# Designing a minibinder against a Sel1 repeat protein

An arginine sits between a tyrosine and an asparagine on a helix of the target, a Sel1 repeat family protein from Gammaproteobacteria. Its long side chain offers a binder both a hydrocarbon stem to lean against and a charged tip that donates hydrogen bonds.

Target sequence: MRVFLGLSLCLLAASSFAKEDCSYEAIGLNEKSSEIEKYFYTGTCHYRNEDYSLSVANWEKLANLDISSEEDEELKINVLNNLGYMKFFGYGTEVDKETAVRYWREAIALGHYEAEYHLCHAYADLAEPTYNPAKARKHCEKSQLIYKGKEDSDPVILKSINKYLRELSK

Starting binder, 82 residues: MRFRRRRRRWFKPSGEHERAKEDFKEALDELIEILEKEELSEEEEERAEELIEEILDYIYDYGLGHKLPGKIRRIIKLMEKH

Predicted structure:
């Protein structure tokens, strides 16, 4: 216990309080890293620091790039999902829920599964200006199938999906 | 065929990140409760060690080390007393 606590104390203190350094060197990038990798990881670092405007700026540049590999496609899919979240709630950008819905639809078309849940929420929640029960039913049903099939699915999200589906079945 | 990547440096989906923030807070709160006790049972010592490992994982995987500085300072102070 005492030896473990001493090491743990040092690790916790060294790892806490300061925001992450988002320079290329600090996040494992260099001049040979692709533009997509640079925008993805720099934007992610800023997001983790809650520097949301810088995060959105980097991720929007990635969203506008053409992709040429499966690895780059995965990064772009995740960025579209994350930009949808940022625009829907106004993190680092003005709220634009219609643009958020378009980004999430693009992410789904490219294979992103979490964006199905985001559209389920956006269309099924009566408090949202994007409320559309016909579209909600489609996305919530797809989300339910996906989250039921995942071994480590978040039970809070699945509970919300099930609640929306119950409300939609009238 | 869906094997884990050896190193995961990619951004987690936004829902996963928000869930991690809440789990991080809960881990900090539980650790504070344990460490505030004058003496720890063997089970409480083991739980505290598990929580410290979880907290460090959240800090490294999600960058949460700066999020709840008051709770982290409290934990550091309590650990120094033990």
């Amino acid at each position: 216990m005492r030896v473990f606590l001493g090491l743990s104390l040092c690790l916790l203190a060294a790892s806490s309080f300061a925001k992450e350094d988002c320079s290329y060197e600090a996040i494992g990038l260099n001049e040979k890293s692709s533009e997509i990798e640079k925008y993805f990881y720099t934007g992610t670092c800023h997001y983790r620091n809650e520097d949301y405007s810088l995060s959105v700026a980097n991720w929007e540049k990635l969203a506008n790039l053409d992709i040429s590999s499966e690895e780059d496609e995965e990064l772009k899919i995740n960025v579209l999902n994350n930009l949808g979240y940022m625009k829907f709630f106004g993190y680092g950008t003005e709220v634009d829920k219609e643009t958020a819905v378009r980004y999430w639809r693009e992410a789904i078309a490219l294979g992103h599964y979490e964006a199905e849940y985001h559209l389920c929420h956006a269309y099924a929640d009566l408090a949202e200006p994007t409320y559309n029960p016909a579209k909600a039913r489609k996305h919530c049903e797809k989300s339910q199938l996906i989250y039921k099939g995942k071994e480590d699915s978040d039970p809070v999200i699945l509970k919300s999906i099930n609640k929306y589906l119950r409300e939609l079945s009238k | 065929m869906r094997f884990r990547r050896r190193r995961r440096r990619w951004f987690k989906p936004s829902g996963e990140h928000e869930r991690a923030k809440e789990d991080f807070k809960e881990a900090l709160d539980e650790l504070i409760e344990i460490l505030e006790k004058e003496e720890l049972s063997e089970e409480e010592e083991e739980r505290a060690e598990e929580l410290i490992e979880e907290i460090l994982d959240y800090i490294y995987d999600y960058g949460l080390g700066h999020k709840l500085p008051g709770k982290i300072r409290r934990i550091i102070k309590l650990m120094e007393k033990h």

All structures here are computed models, so every effect on binding is a prediction rather than a measurement. The starting binder, which has no reliably modeled position on the target, is the current lead until a variant improves on it.

## Glu49Ile

Predicted affinity is essentially unchanged by Glu49Ile. The substitution trades a charge for a branched hydrocarbon in the binder's third helix, but neither version docks convincingly. The starting design stays.

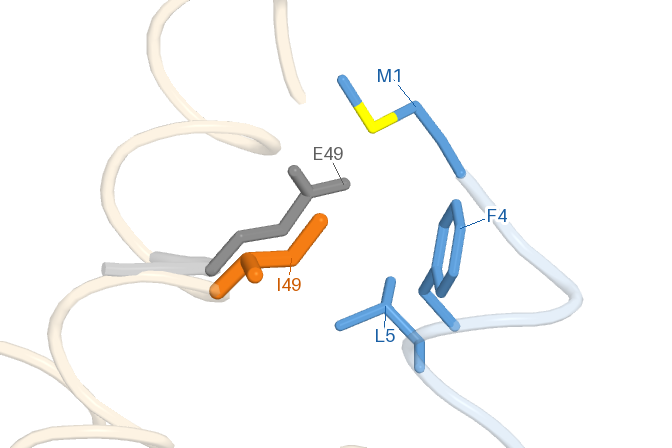
Binder Glu49Ile near target Met1, Phe4 and Leu5, with the old side chain gray, the new one orange and target residues blue. Each close-up shows one of several predicted models, with close polar atoms joined by dashes; some don't hold up in repeat predictions, and the text doesn't count them.

## Tyr60Phe and Glu80Ala

Together, Tyr60Phe and Glu80Ala make a poorer predicted binder. A hydroxyl leaves the third helix and a carboxylate leaves the fourth. Placement remains uncertain, and neither substitution can be singled out.

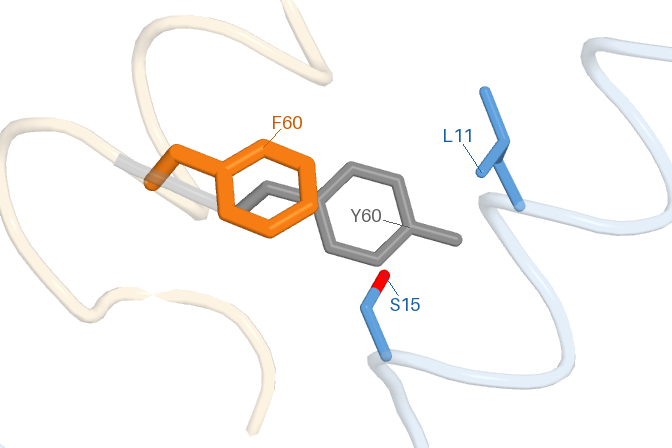
Binder Tyr60Phe with target Leu11 and Ser15.

## Phe11Met

Phe11Met is expected to hurt. A flexible, sulfur-containing chain replaces an aromatic ring in the first helix, but there are no dependable contacts to explain the decline.

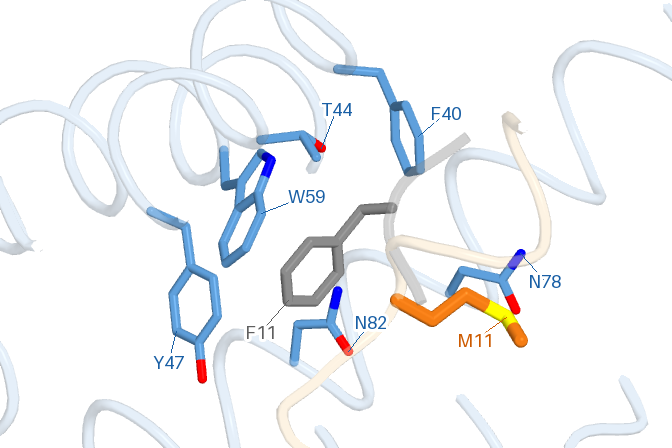
Binder Phe11Met with target Phe40, Thr44, Tyr47, Trp59, Asn78 and Asn82.

## Ala48Val

With Ala48Val, predicted affinity decreases. Valine generally suits helices less well than alanine, which might matter in the binder's third helix, though the docking is too doubtful to establish a cause.

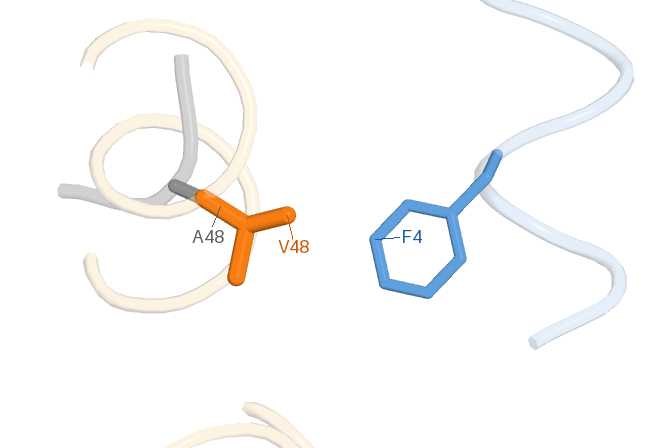
Binder Ala48Val near target Phe4, with the old binder superimposed on the new pose.

## Glu45Met and Leu56Phe

The variant carrying Glu45Met and Leu56Phe is predicted to bind more weakly. Both add hydrophobic bulk to the third helix, yet the binder still finds no definite site.

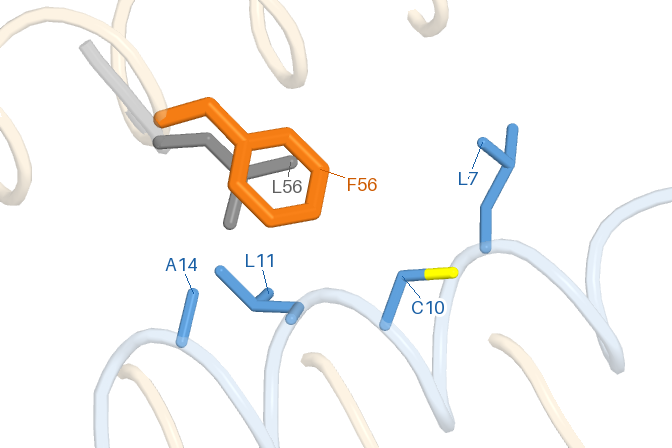
Binder Leu56Phe with target Leu7, Cys10, Leu11 and Ala14, the old binder overlaid on the new pose.

## Arg19Ile

Arg19Ile also gives a poorer predicted binder. The second helix loses a long, positive side chain, but neither model is trustworthy enough to identify a lost partner.

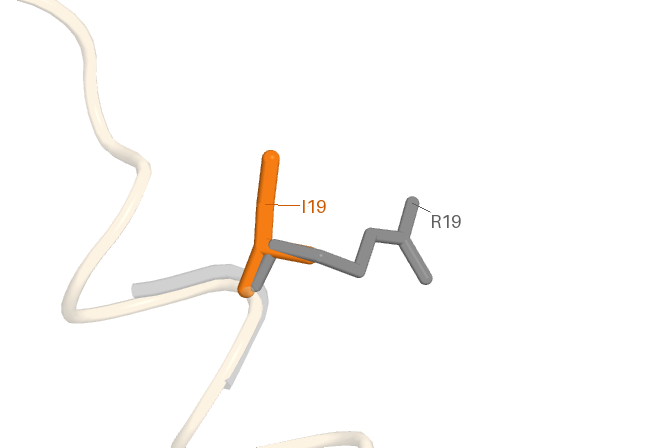
Binder Arg19Ile, with the old binder overlaid on the new pose and no target residue close enough to draw.

## Asp61Glu

Predicted affinity decreases with Asp61Glu. This third-helix side chain keeps its charge and lengthens by a methylene group. The pose stays unresolved, leaving the result unexplained and the starting design still in the lead.

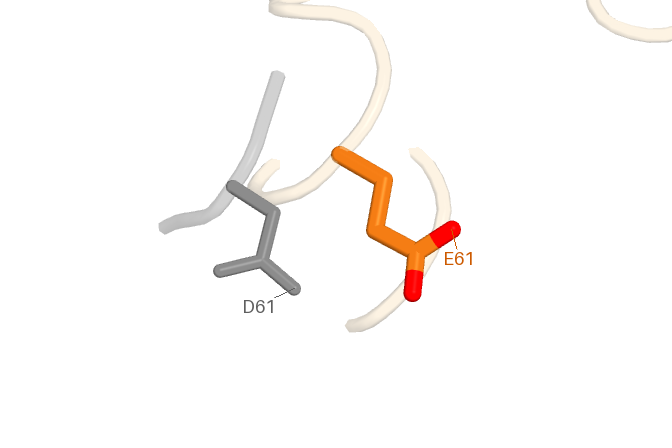
Binder Asp61Glu, with no target residue near enough to show.

## Arg5Lys and Ser14Pro

Arg5Lys with Ser14Pro is predicted to bind far more tightly, and the binder now adopts a credible pose. Lys5, in the first helix, makes no lasting contact with the target. Pro14, at the start of the second helix, nestles among target Tyr47, Trp59, Asn82, Tyr85 and Met86, and its backbone hydrogen-bonds to Tyr47.

Proline fits well at the beginning of a helix, and its ring stacks favorably against aromatic faces. That makes Pro14 the likelier contributor, although no variant separates the substitutions. Both are carried forward in the current lead.

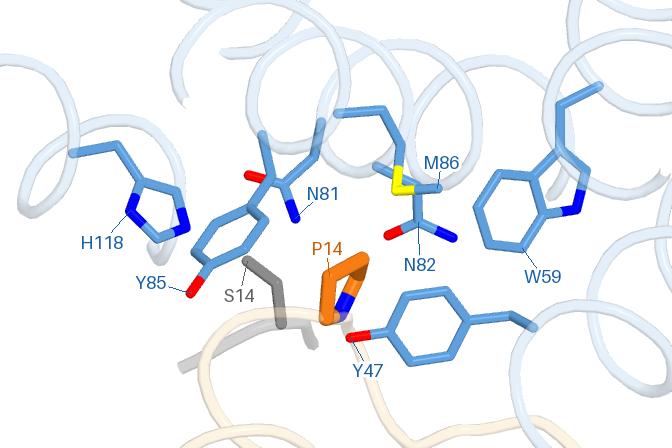
Binder Ser14Pro among target Tyr47, Trp59, Asn81, Asn82, Tyr85, Met86 and His118.

## Lys67Tyr

Lys67Tyr is expected to help. In a binder loop, Lys67 lies against target Glu50 and forms a salt bridge with it; tyrosine keeps the contact without the charge pairing. Elsewhere, binder Phe11 now reaches target Asn78, and binder His66 meets target Phe17. Exposed salt bridges often contribute little, so better seating of the loop may outweigh this one. Tyr67 joins the current lead.

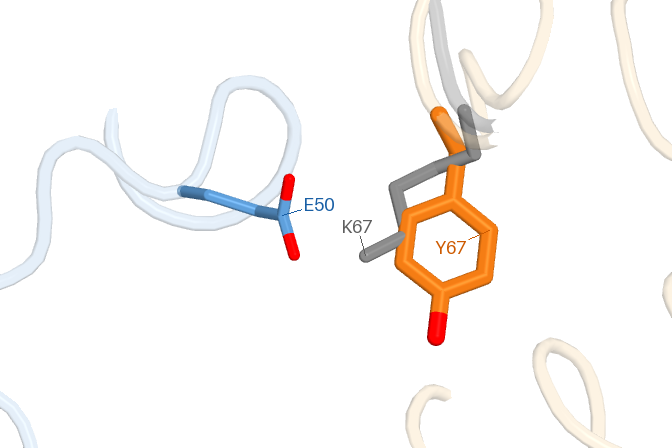
Binder Lys67Tyr beside target Glu50.

## Glu49Tyr and Met79Tyr

Predicted affinity decreases sharply with Glu49Tyr and Met79Tyr. In the current lead, binder Glu49 rests on target Phe4, while binder Met79, in the fourth helix, fits against target Leu5, Ser8 and Leu9. With both tyrosines, the pose is no longer reliable. Bulky rings may fit poorly along the target's N-terminal helix, but either or both could be responsible, and neither is kept.

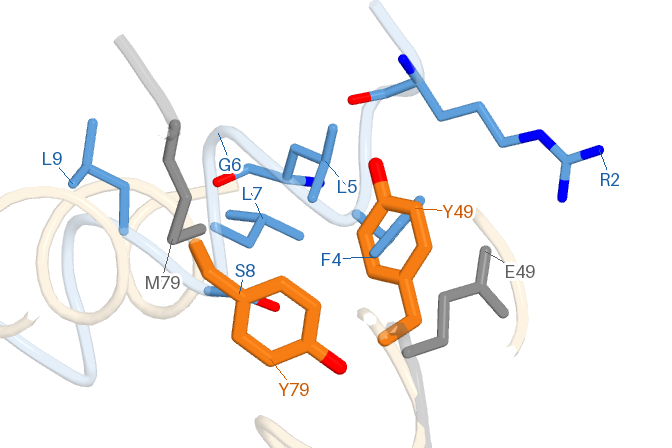
Binder Met79Tyr and Glu49Tyr near target Arg2, Phe4, Leu5, Ser8 and Leu9, with the variant overlaid on the earlier pose.

## Glu49Pro and Ile55Val

Glu49Pro and Ile55Val leave predicted binding about where it was. Pro49 touches target Phe4 as glutamate does, and Val55 only grazes target Leu12, like the isoleucine before it. Binder His66 gains a hydrogen bond to target Glu50, without a clear net benefit. As with Glu49Ile, the charge at position 49 appears dispensable. The current lead stands.

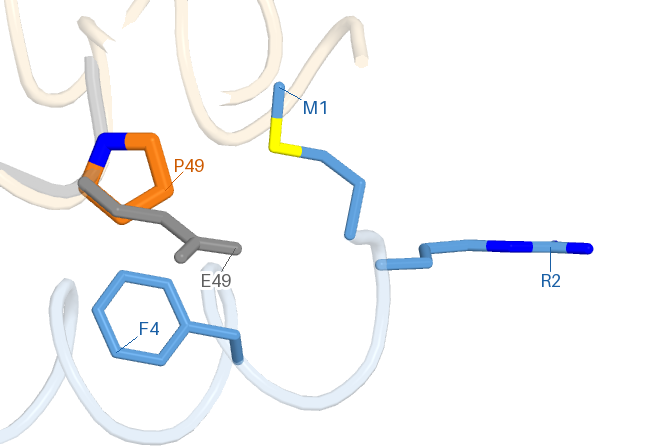
Binder Glu49Pro near target Met1, Arg2 and Phe4.

## Trp10Gln

The Trp10Gln variant is predicted to bind more weakly. Tryptophan in the binder's first helix spreads across target Ile27, Tyr41, Thr44, Cys45 and Arg48, with a backbone hydrogen bond to Arg48. Glutamine merely brushes Thr44. Binder Arg7, Pro14 and His66 also lose contact with target Tyr41, Trp59 and Phe17, respectively, though binder Arg19 gains target Val156.

A smaller, polar side chain probably cannot cover this largely nonpolar patch as the broad indole does. Trp10 stays.

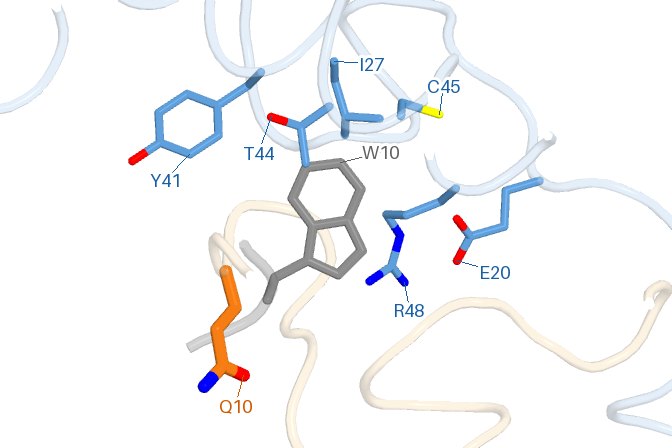
Binder Trp10Gln with target Glu20, Ile27, Tyr41, Thr44, Cys45 and Arg48.

## Phe11Glu

Phe11Glu yields a much better predicted binder. Phenylalanine contacts target Phe40, Thr44, Asn78 and Asn82. Glutamate keeps Phe40, leaves the others, and both lies against and hydrogen-bonds to target Tyr41. Its neighbors adjust: binder Trp10 exchanges its packing against Thr44 for a backbone hydrogen bond there, and the backbone hydrogen bond with target Arg48 passes from Trp10 to binder Arg9, despite bringing positive charges close.

Glutamate plausibly suits this spot because its stem can pack while its carboxylate accepts a bond from the tyrosine hydroxyl. Methionine, tried before the binder had a settled pose, lacks such a strong acceptor. This variant becomes the current lead.

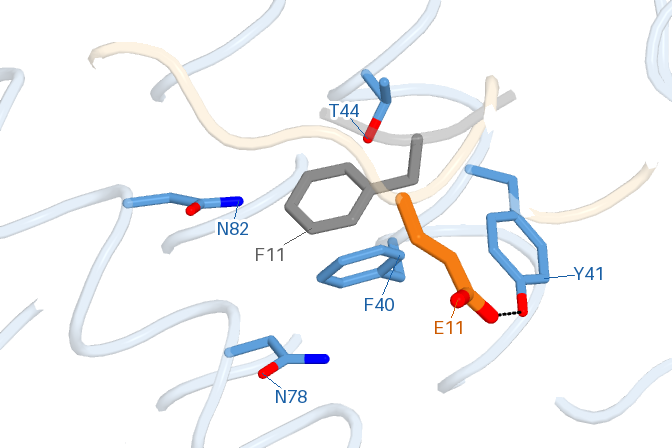
Binder Phe11Glu with target Phe40, Tyr41, Thr44, Asn78 and Asn82.

## Glu16Val

Glu16Val is expected to hurt considerably. Either side chain, in the second helix, only skims target Glu114, so the direct contact explains little. Farther away, binder Pro14 loses target Met86, and the backbone hydrogen bonds from binder Tyr60 to target Arg48 and binder Gly65 to target Phe17 disappear. New contacts with target Tyr47 and Leu12 evidently do not compensate. Valine may disturb the helix beside Pro14, and Glu16 is retained.

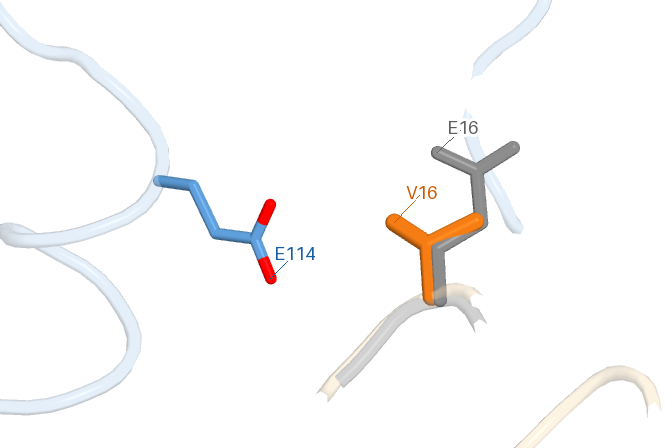
Binder Glu16Val beside target Glu114.

## Ile59Gln and Tyr60Asp

The combination of Ile59Gln and Tyr60Asp is a far poorer predicted binder. In the third helix, Ile59 sits against target Ser15 and Tyr60 makes a backbone hydrogen bond with target Arg48. Their replacements only graze Ser16 and Arg48, respectively, so the new acid forms no salt bridge with that arginine.

Also gone are binder Arg19's salt bridge to target Glu114, binder Gly65's backbone bond to target Phe17, and binder His66's contact with target Asn49. The polar replacements may unseat the helix and following loop, though their separate effects are unknown. Neither is adopted.

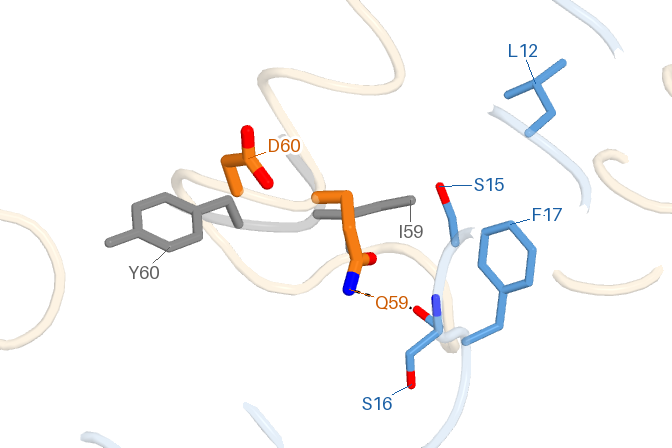
Binder Ile59Gln and Tyr60Asp with target Leu12, Ser15, Ser16 and Phe17.

## Arg19Leu

With Arg19Leu, predicted affinity decreases steeply. Arginine forms salt bridges with target Glu114 and Asp154 and lies along Ile157. Leucine touches Asp154 and Ile157 but cannot pair with the acids, and binder Glu16 and Asp23 now sit close to Glu114 and Asp154, respectively. Binder Pro14 gains a backbone bond to target Tyr47 but loses Met86, while binder Arg9 and Tyr60 lose their bonds to target Arg48.

The arginine likely offsets negative charge on both molecules, a reading compatible with the earlier Arg19Ile result. It stays.

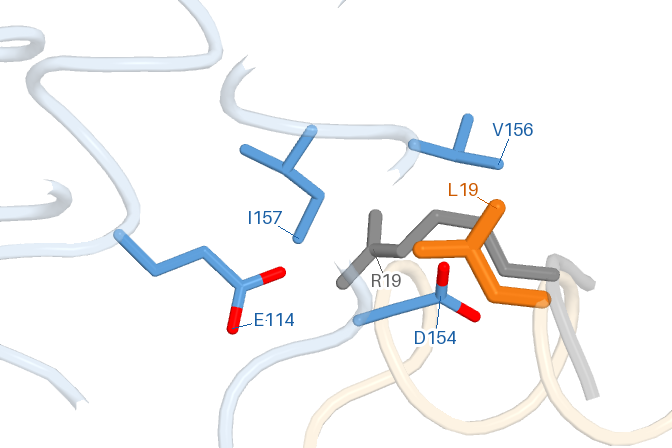
Binder Arg19Leu with target Glu114, Asp154, Val156 and Ile157.

## Tyr62Gly

The Tyr62Gly variant is predicted to bind much more weakly. Tyrosine, in the third helix, has only marginal contact with target Arg48, whereas glycine makes a backbone hydrogen bond to it. However, the pose shifts. Binder Gly15 and Glu16 gain hydrogen bonds to target Glu114 and Tyr113, respectively, while binder Trp10 loses target Ile27 and Tyr41, and binder Arg9 loses its bond to Arg48. Tyr62 may support the binder's own shape, which flexible glycine would do poorly.

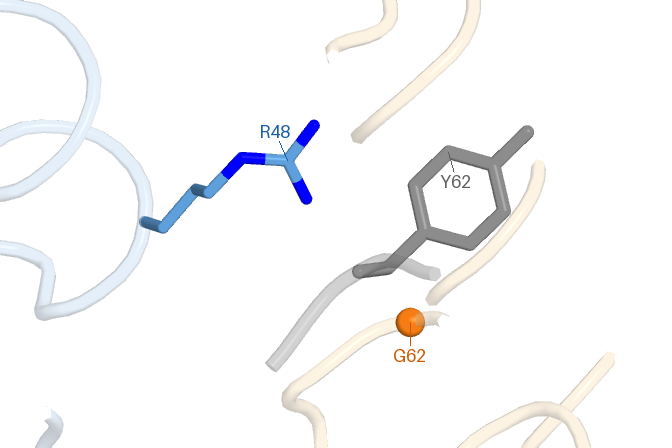
Binder Tyr62Gly beside target Arg48.

## What the target wants from a binder

The best design overall is the Phe11Glu variant, which also carries Arg5Lys, Ser14Pro and Lys67Tyr. It is predicted to bind far more tightly than the starting design, with a confidently modeled interface.

Final binder: MRFRKRRRRWEKPPGEHERAKEDFKEALDELIEILEKEELSEEEEERAEELIEEILDYIYDYGLGHYLPGKIRRIIKLMEKH

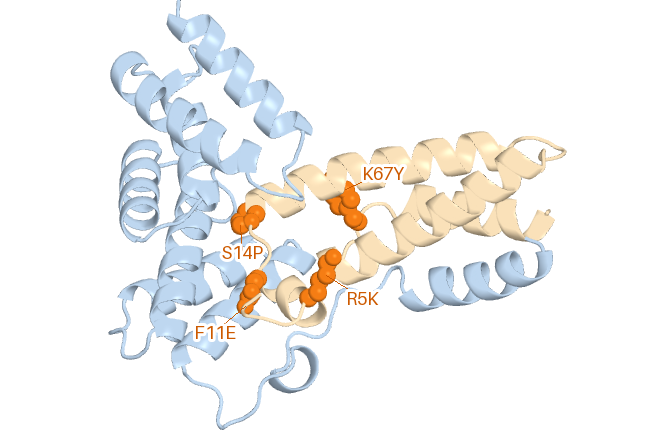
The final complex, with the target pale blue, the binder pale orange and side chains that differ from the start as orange spheres.

The predictions favor a broad aromatic at binder position 10, covering target Ile27, Tyr41, Cys45 and Arg48, and a hydrogen-bond acceptor at 11 for target Tyr41. They favor proline at 14 among target Tyr47, Trp59 and Tyr85, though it arrives together with Lys5. Position 19 calls for a long positive side chain reaching target Glu114 and Asp154, and tyrosine is preferred to lysine at 67.

In the model, target Arg48 is held through backbone hydrogen bonds with binder Arg9, Tyr60 and Asp61. Nonpolar binder residues Ile52, Leu56, Ile59, Ile72, Ile76 and Met79 line the target's N-terminal helix and the loop after it, where binder Gly65 bonds backbone to backbone with Phe17.

The predictions argue against glutamine at 10, nonpolar replacements at 19, paired tyrosines at 49 and 79, and glutamine at 59 with aspartate at 60. They also disfavor valine at 16 and glycine at 62, positions that hardly meet the target yet appear to keep the surrounding interface in place.